# Antibody contacts on a Lactuca glycosyltransferase

The target is a glycosyltransferase family 92 protein from Lactuca, possibly a single domain of it.

Target sequence: MWHVRLLNTPFNPKVVYDGHPTLFTIKLYHGGEFTKYPDVRYIDGTVNYVDMVDIDEFSVHELDAIMKGFRYGFPPVIYYHFLVPGGDFHFGLRPLGNDQDVANFSQYASEHKVMKVYTECNVRVSGLSILSM

Starting antibody Fv: VH: DVQLQESGPSLVKPSQTLSLTCSVTGDSRRARSLSWIRKFPGNRLEYMGYVRKNGEVTYNPSLKSRISITRDTSKNQYYLDLNSVTTEDTATYYCANGTLVYWGQGTLVTVSA VL: DIVLTQSPATLSVTPGNSVSLSCRASQSLGLFLHWYQQKSHESPRLLIKAISTRASGIPSRFSGSGSGTDFTLSINSVETEDFGMYFCQQRHSKHPTFGGGTKLEIK

Predicted starting complex, target first:
Amino acid sequence: MWHVRLLNTPFNPKVVYDGHPTLFTIKLYHGGEFTKYPDVRYIDGTVNYVDMVDIDEFSVHELDAIMKGFRYGFPPVIYYHFLVPGGDFHFGLRPLGNDQDVANFSQYASEHKVMKVYTECNVRVSGLSILSM
Amino acid sequence: DVQLQESGPSLVKPSQTLSLTCSVTGDSRRARSLSWIRKFPGNRLEYMGYVRKNGEVTYNPSLKSRISITRDTSKNQYYLDLNSVTTEDTATYYCANGTLVYWGQGTLVTVSA
Amino acid sequence: DIVLTQSPATLSVTPGNSVSLSCRASQSLGLFLHWYQQKSHESPRLLIKAISTRASGIPSRFSGSGSGTDFTLSINSVETEDFGMYFCQQRHSKHPTFGGGTKLEIK
């Protein structure tokens, strides 16, 4: 059962999750956008941490539930990507939209305990919609 | 939009095996790991054990000699067997997902001669 | 096993008043302390996860606090639908345990 970490809370995932092999943290980048090739970065977003995410229960539906907690509406559609640990945006960014993507993601999550997930909205005007959620 | 439902006998004789089934319907992805919990008369809850998505099981140490949790993934069914029951095993039995967010309605099992 | 001791065992309250329910653990739990409500003839319902985070759909009159071994569930302005059993639950250890519960009843 995941929960959003309070701002400025000390957290060491390797210590907290000792004895909990299925639990991990999502470092969630949201409200921003990817810049265009060749220098791809995620800009104008906010970072939050989501702790105690369980690999056995995790799905794209759980990501949607997390985003609803941040008051994002549906529509617009939200697209998810994750960064392979140690990778860069050029070769290490992967989609996170179906059960196969979740399976691939989960293999990294069990070992690395912190996974970076990036969100992207289909509609940029939604900045006001985010506030109205 | 996930439903959990316990089924099995409501009366079991001492020394027999209590056998229950948890059937998962709807969005079964919300219950990929499955726990068994019981509530005794007097409102005490006891966590009995769980089976992970990968098939690994963990049991309450106090029950380890008598308990078995298994599953049939093709049927989305999970099974609890509790051997050598006594009247102290009389309880309402629940199945729930691994994070204890989604619960079945519970089934009362009475152990009586 | 991690023992969770809840007090009081029964708490009588007039609707509109505020209450606090105690849960004490035999060892430090980190974030792995949760609260459940169980009304008569219903299944347990998750109220508070990870000490202080309300579960989806839980009214803001419910709040959780505490750290280490001492935890509190607070209900501001109790409503008639709030009467029932309240359990703390830990998942710090490999197998979860529940507290003995507090019965919240009308005064």

None of these binders has been made or tested, so every structure and binding effect described here is a prediction.

## The light chain at His20 and His3

Binder residues carry the prefix H: (heavy) or L: (light), numbered sequentially along each chain; unprefixed residues are the target's. The first variant puts asparagine in place of H:Asp27, isoleucine in place of H:Val101 and tyrosine in place of L:Arg91. The original heavy-chain residues graze His61 and Met1, respectively, while L:Arg91 makes a backbone hydrogen bond to His20. The variant's predicted grip is far looser than the starting design's. It has no reliable docked position, so its contacts cannot be read. Backbone bonds depend on loop shape, which tyrosine might disturb, but any of the substitutions could be responsible.

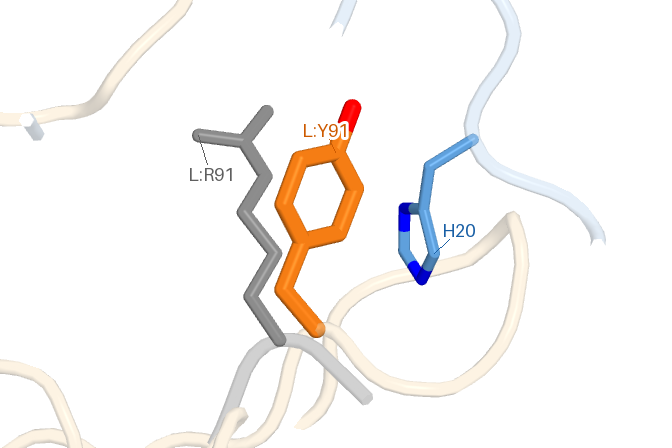
Tyrosine in place of L:Arg91 beside His20, with the old side chain gray, the new one orange and target residues blue. Only one of the repeated predictions is pictured each time, with dashes for its possible hydrogen bonds; only those that persist from model to model count as bonds in the text.

The next variant has glutamine in place of H:Arg29, glycine in place of L:Phe32 and tryptophan in place of L:Thr53. H:Arg29 hydrogen-bonds to His61 and forms a salt bridge with Asp99. L:Phe32 lies against Val16, His20, Leu23 and Met52, and L:Thr53 against His3. With these in place, the binder is predicted to fall far short of the starting design. Its placement is again uncertain. Stripping the ring from a largely hydrophobic patch is a plausible cause, though untested on its own.

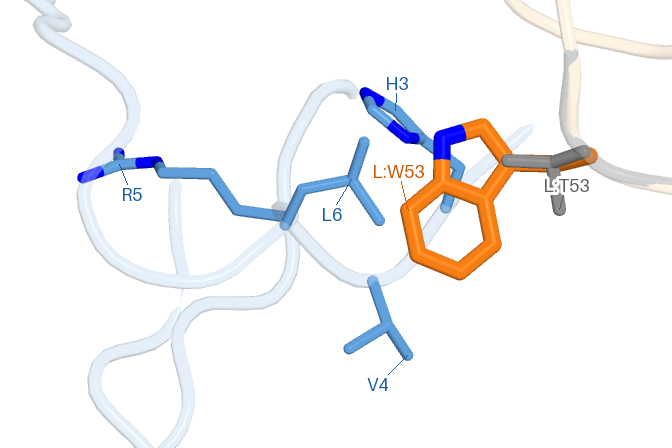
Tryptophan in place of L:Thr53, overlaid on the earlier design's pose near His3, Val4, Arg5 and Leu6.

## The acidic loop and the rim of the hydrophobic patch

Now lysine goes in place of H:Arg30, tyrosine in place of H:Lys53 and phenylalanine in place of L:Leu31. The old residues form a salt bridge with Glu62, rest on Asp56 and touch Phe11, respectively. This combination impairs predicted binding. H:Tyr53 and L:Phe31 keep their partners, but H:Lys30 only brushes Glu57, His61 and Glu62. H:Ser33 shifts a hydrogen bond from Glu57 to Asp56, while H:Asn97 and H:Gly98 gain bonds to Glu57. These may not repay the lost salt bridge and the removal of a positive charge beside an acidic loop.

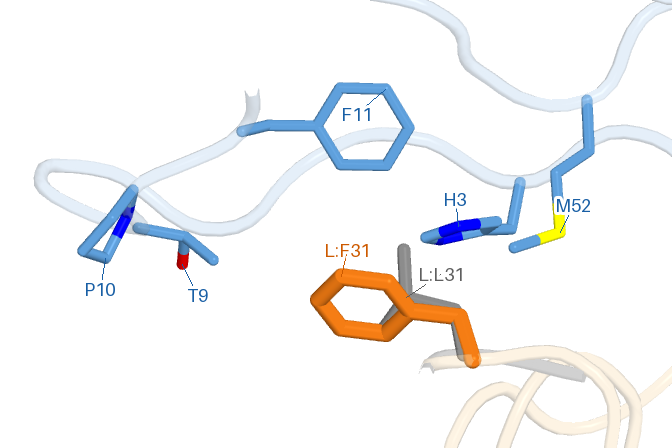
Phenylalanine in place of L:Leu31, with His3, Phe11 and Met52 among the surrounding residues.

Another variant places tyrosine at H:Arg30, glycine at L:Leu31 and serine at L:Arg91, the residues that meet Glu62, Phe11 and His20. Computed affinity turns out far lower, and no dependable arrangement of the complex emerges. Losing a charge pair, a hydrophobic side chain and possibly a loop's shape together may be too much. The starting design remains the best design so far.

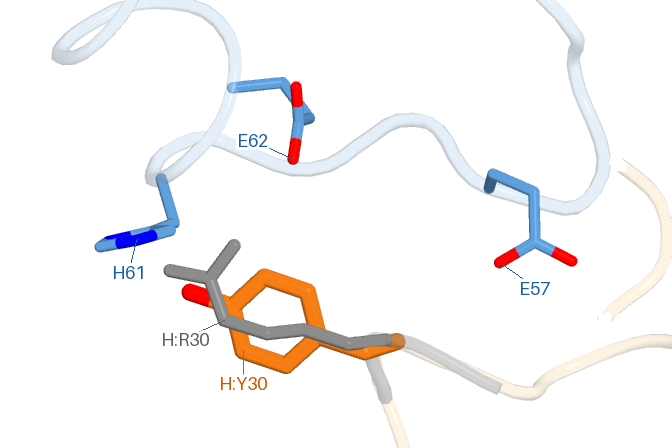
Tyrosine in place of H:Arg30, near Glu57, His61 and Glu62.

Next come lysine in place of H:Ser33, glutamine in place of H:Lys53 and isoleucine in place of L:Lys49. H:Ser33 hydrogen-bonds to Glu57, and H:Lys53 rests on Asp56. L:Lys49, a framework residue, lies along Met1, Trp2 and His3 and bonds to the Trp2 backbone. The modelled complex seems about as tightly bound as before, and the variant is not kept.

H:Lys33 forms salt bridges with Asp54 and Asp56, and H:Arg29 and H:Arg32 make new contacts along the same loop. However, H:Gln53 loses touch with the target, H:Arg52 leaves Thr22, and L:Ile49, whose side chain cannot hydrogen-bond, gives up Trp2. Gains and losses probably cancel.

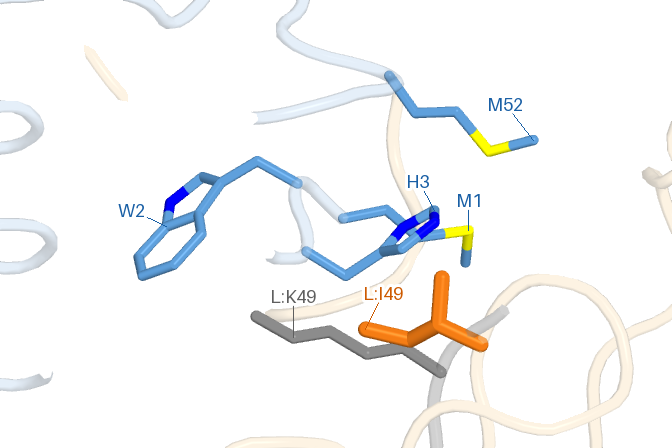
Isoleucine in place of L:Lys49, with Met1, Trp2, His3 and Met52.

## The patch around Val16, Leu23 and Met52

This variant puts threonine in place of H:Ser33, tyrosine in place of H:Gly98 and serine in place of L:Phe32. H:Ser33 bonds to Glu57, H:Gly98 just reaches it, and L:Phe32 covers the hydrophobic patch. The predicted grip is much looser, with no trustworthy binding geometry. Serine, like glycine earlier, would leave the patch poorly covered, although crowding by the tyrosine could also contribute.

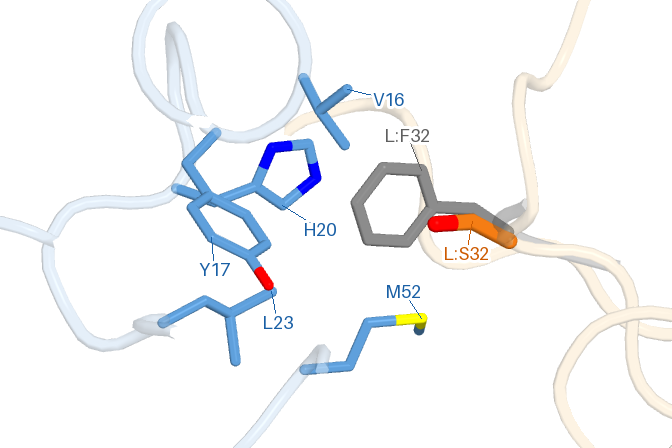
Serine in place of L:Phe32, overlaid on the earlier design's pose with Val16, Tyr17, His20, Leu23 and Met52.

Consider glycine in place of H:Arg29, glutamine in place of L:Leu31 and methionine in place of L:Phe32. These replace the partners of His61 and Asp99, of Phe11, and of the hydrophobic patch. The binder is predicted to outperform the starting design, and all three substitutions are carried forward.

H:Gly29 makes no lasting contact, L:Gln31 turns to His3, and L:Met32 lies against His20 and Met52, keeping that site hydrophobic. Elsewhere, H:Lys53 gains a backbone hydrogen bond to Asp56, H:Asn97 bonds to Glu57, and H:Thr99 settles against Glu57. The heavy chain may sit better on the acidic loop, but no single substitution can be credited.

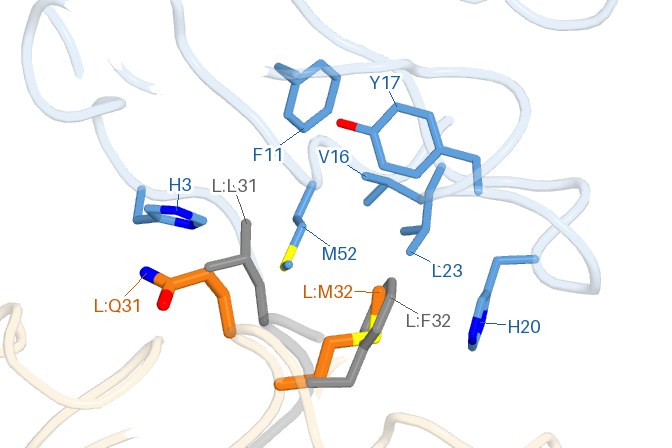
Methionine in place of L:Phe32 and glutamine in place of L:Leu31, near His3, Phe11, Val16, His20, Leu23 and Met52.

## The light chain along the target's N terminus

On this new background, methionine goes in place of L:Ala50, serine in place of L:Thr53 and aspartate in place of L:Ser93. The first two originally lie against His3, and L:Ser93 grazes His20. The set impairs predicted binding. L:Met50 reaches Met52 instead, L:Ser53 hardly meets His3, and L:Asp93 remains peripheral. L:Lys49 also stops lying against Trp2, and the recently gained contacts of H:Lys53 and H:Thr99 disappear. Uncovering His3 is a likely part of the cost.

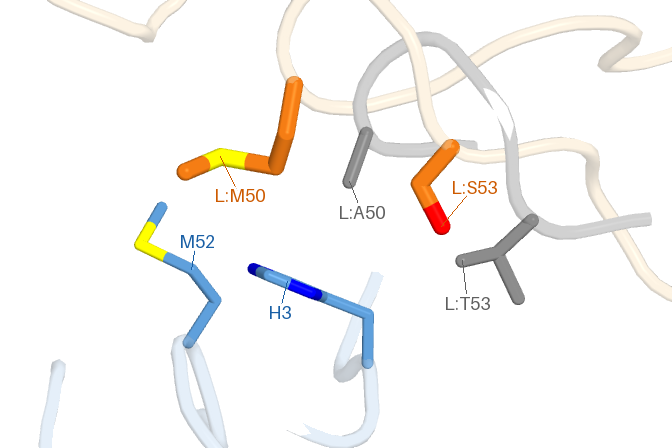
Methionine in place of L:Ala50 and serine in place of L:Thr53, with His3 and Met52.

The following variant has glycine in place of H:Lys53, glutamine in place of H:Tyr102 and phenylalanine in place of L:Gln31. H:Lys53 rests on and bonds to Asp56, H:Tyr102 has no stable partner, and L:Gln31 touches His3. Predicted affinity turns out lower. L:Phe31 spreads across His3, Phe11, Val16 and Met52, but H:Gly53 loses Asp56, H:Asn97 loses its bond to Glu57, and H:Gln102 stays disengaged. Broader hydrophobic contact apparently fails to offset the losses at the acidic loop.

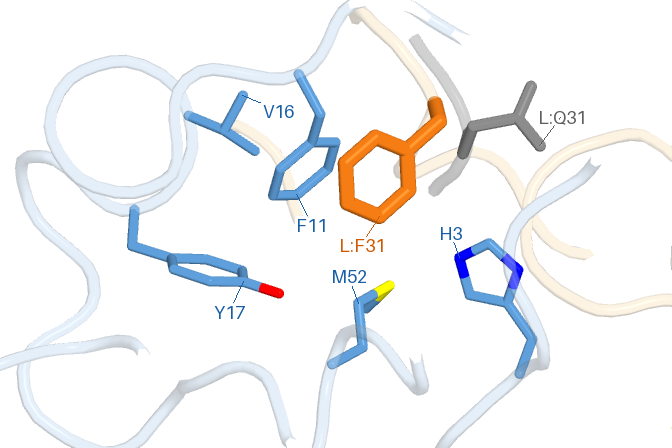
Phenylalanine in place of L:Gln31, among His3, Phe11, Val16, Tyr17 and Met52.

Next, leucine goes in place of H:Val101, serine in place of L:Thr53 and isoleucine in place of L:Ser93. H:Val101 and L:Ser93 only skim Met1 and His20, while L:Thr53 sits against His3. The modelled complex seems more loosely bound. H:Leu101 drifts from Met1, L:Ile93 adds no real contact, and L:Ser53 again scarcely reaches His3. Both variants with this serine fare worse, which suggests that threonine's extra methyl group is useful.

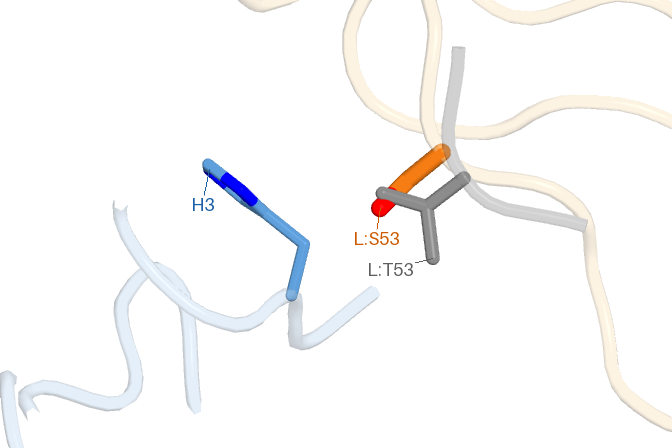
Serine in place of L:Thr53, beside His3.

## Side-chain shape at Met52 and His3

A single substitution puts phenylalanine back in place of L:Met32, which touches His20 and Met52. The predicted grip is about the same as that of the best design so far, so methionine stays. The ring recovers Val16 and Leu23 without an evident benefit. Either large hydrophobic side chain seems adequate, and the earlier gain probably owed more to H:Gly29 or L:Gln31 than to methionine.

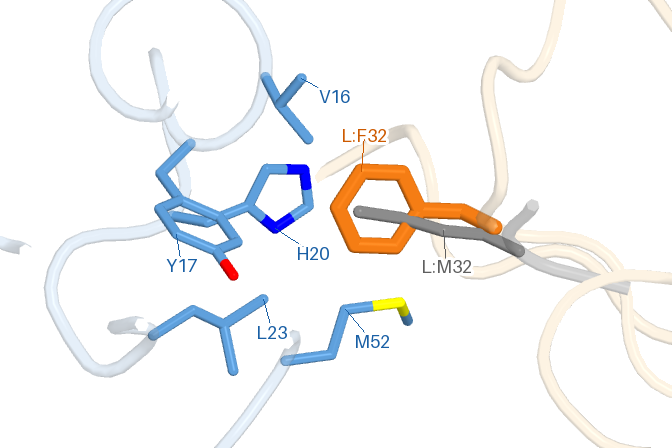
Phenylalanine in place of L:Met32, with Val16, Tyr17, His20, Leu23 and Met52.

Another single substitution is phenylalanine in place of L:Thr53, which lies against His3. With it, the binder is predicted to outperform the best design so far, and L:Phe53 is carried forward. The ring keeps His3 and extends to Leu6, although L:Ala50 loses its own contact with His3. A flat, nonpolar side chain probably suits both the histidine ring and the leucine. The earlier tryptophan came alongside the loss of L:Phe32, so it is no fair test of aromatic residues here.

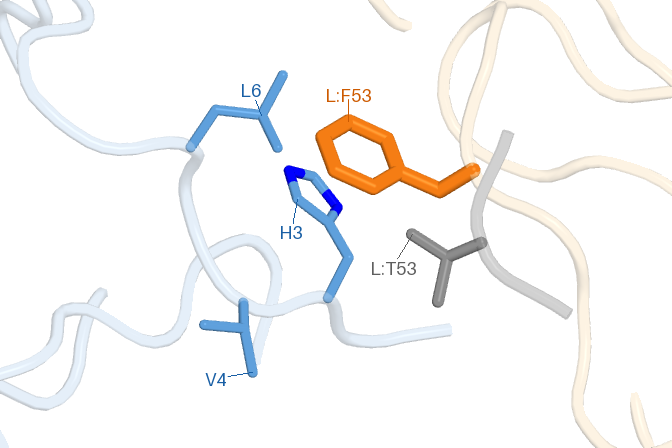
Phenylalanine in place of L:Thr53, with His3, Val4 and Leu6.

## The loops around His20 and Met1

Now phenylalanine goes in place of L:Met32, lysine in place of L:His92 and asparagine in place of L:Ser93. In the current model, L:Met32 touches His20, Leu23 and Met52, L:His92 makes a backbone hydrogen bond to His20, and L:Ser93 has no steady partner. The combination leaves predicted binding about where it was and is not kept. The new residues repeat the same contacts. A backbone bond can survive a change of side chain, which may explain why lysine is tolerated.

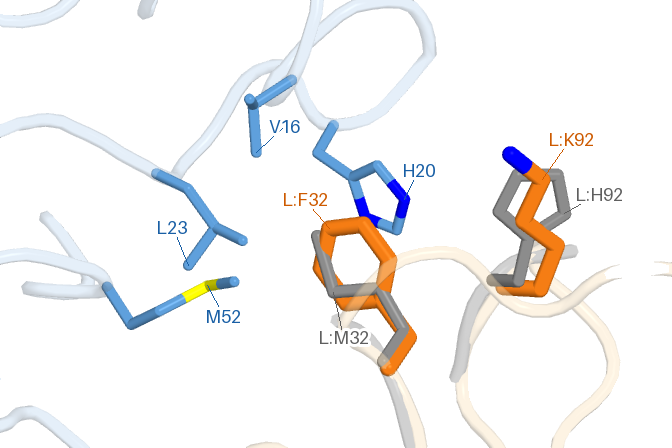
Phenylalanine in place of L:Met32 and lysine in place of L:His92, with Val16, His20, Leu23 and Met52.

A related variant again puts phenylalanine in place of L:Met32 and lysine in place of L:His92, now with proline in place of L:Gln31, which at this stage touches Met52. Computed affinity turns out higher, and all three are carried forward. L:Pro31 meets Val16, L:Phe32 covers Val16 as well as His20, Leu23 and Met52, and L:Lys92 keeps the backbone bond. Comparison with the preceding variant points toward proline, though it is never tried alone. Its compact, rigid ring may steady the loop against the helix bearing Val16.

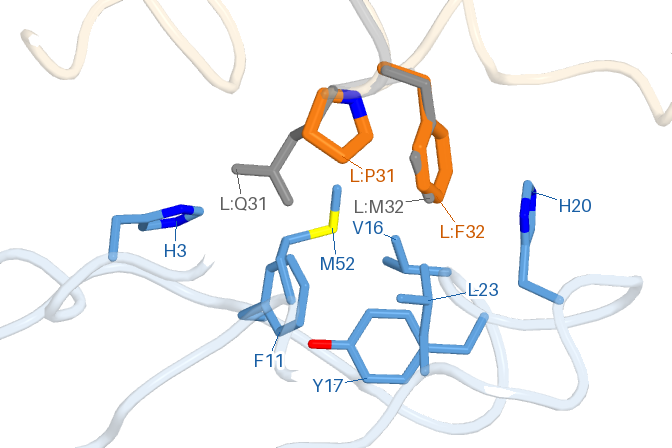
Phenylalanine in place of L:Met32 and proline in place of L:Gln31, near Val16, Tyr17, His20, Leu23 and Met52.

Consider next isoleucine in place of H:Thr99, glutamine in place of L:Pro31 and isoleucine in place of L:Phe53. H:Thr99 lies against Met1 and Asp54, L:Pro31 against Val16, and L:Phe53 against His3 and Leu6. The modelled complex seems far more loosely bound. L:Ile53 misses Leu6, L:Gln31 returns to Met52, L:Phe32 loses Val16, and H:Lys53 loses its backbone bond to Asp56. H:Ile99 adds Glu57, but places a wholly nonpolar side chain beside two acidic residues. The drop probably combines this mismatch with the lost light-chain contacts.

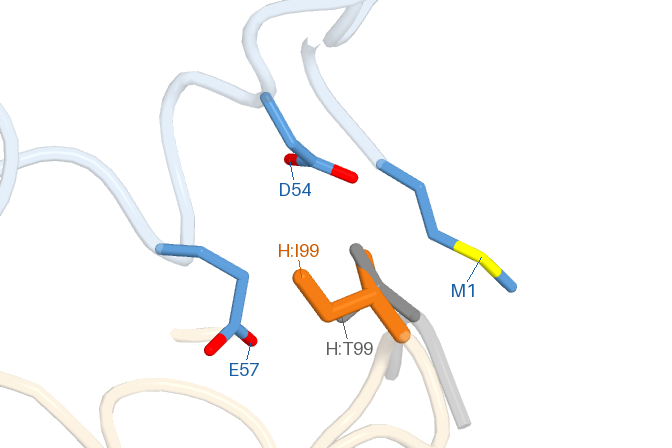
Isoleucine in place of H:Thr99, with Met1, Asp54 and Glu57.

## What the target wants from a binder

The best design overall differs from the start by H:Gly29, L:Pro31, L:Phe53 and L:Lys92. It is predicted to bind far better, with a confidently modelled interface.

Final sequence: VH: DVQLQESGPSLVKPSQTLSLTCSVTGDSGRARSLSWIRKFPGNRLEYMGYVRKNGEVTYNPSLKSRISITRDTSKNQYYLDLNSVTTEDTATYYCANGTLVYWGQGTLVTVSA VL: DIVLTQSPATLSVTPGNSVSLSCRASQSLGPFLHWYQQKSHESPRLLIKAISFRASGIPSRFSGSGSGTDFTLSINSVETEDFGMYFCQQRKSKHPTFGGGTKLEIK

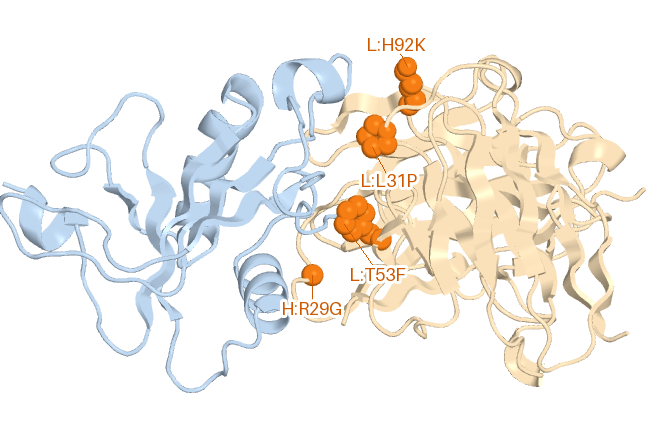
The final complex, with the target pale blue, the binder pale orange and side chains that differ from the start as orange spheres.

On the light chain, the predictions favor a large hydrophobic residue, phenylalanine or methionine, at L:32 over His20, Leu23 and Met52. They favor proline at L:31 against Val16 and, most directly shown, phenylalanine at L:53 spanning His3 and Leu6. L:His34, L:Leu46 and L:Lys49 surround Met1, and the lysine also bonds to the Trp2 backbone. At L:92, histidine or lysine can supply the backbone bond to His20.

On the heavy chain, the predictions favor basic and polar residues facing the target's acidic groups. H:Arg52 and H:Lys53 engage Asp56, while H:Arg32, H:Ser33 and H:Asn97 engage Glu57. H:Thr99 sits between Met1 and Asp54. H:Arg30 now pairs with Asp99, so H:29 can do without a side chain.

The predictions argue against glycine or serine at L:32, serine or isoleucine at L:53, replacing H:Arg30 or L:Arg91, and removing charge or polarity near the acidic loop without compensation. These warnings come from combined substitutions, so each is tentative. Extra hydrophobic contact alone does not ensure better predicted binding, especially when hydrogen bonds to Asp56 and Glu57 are lost.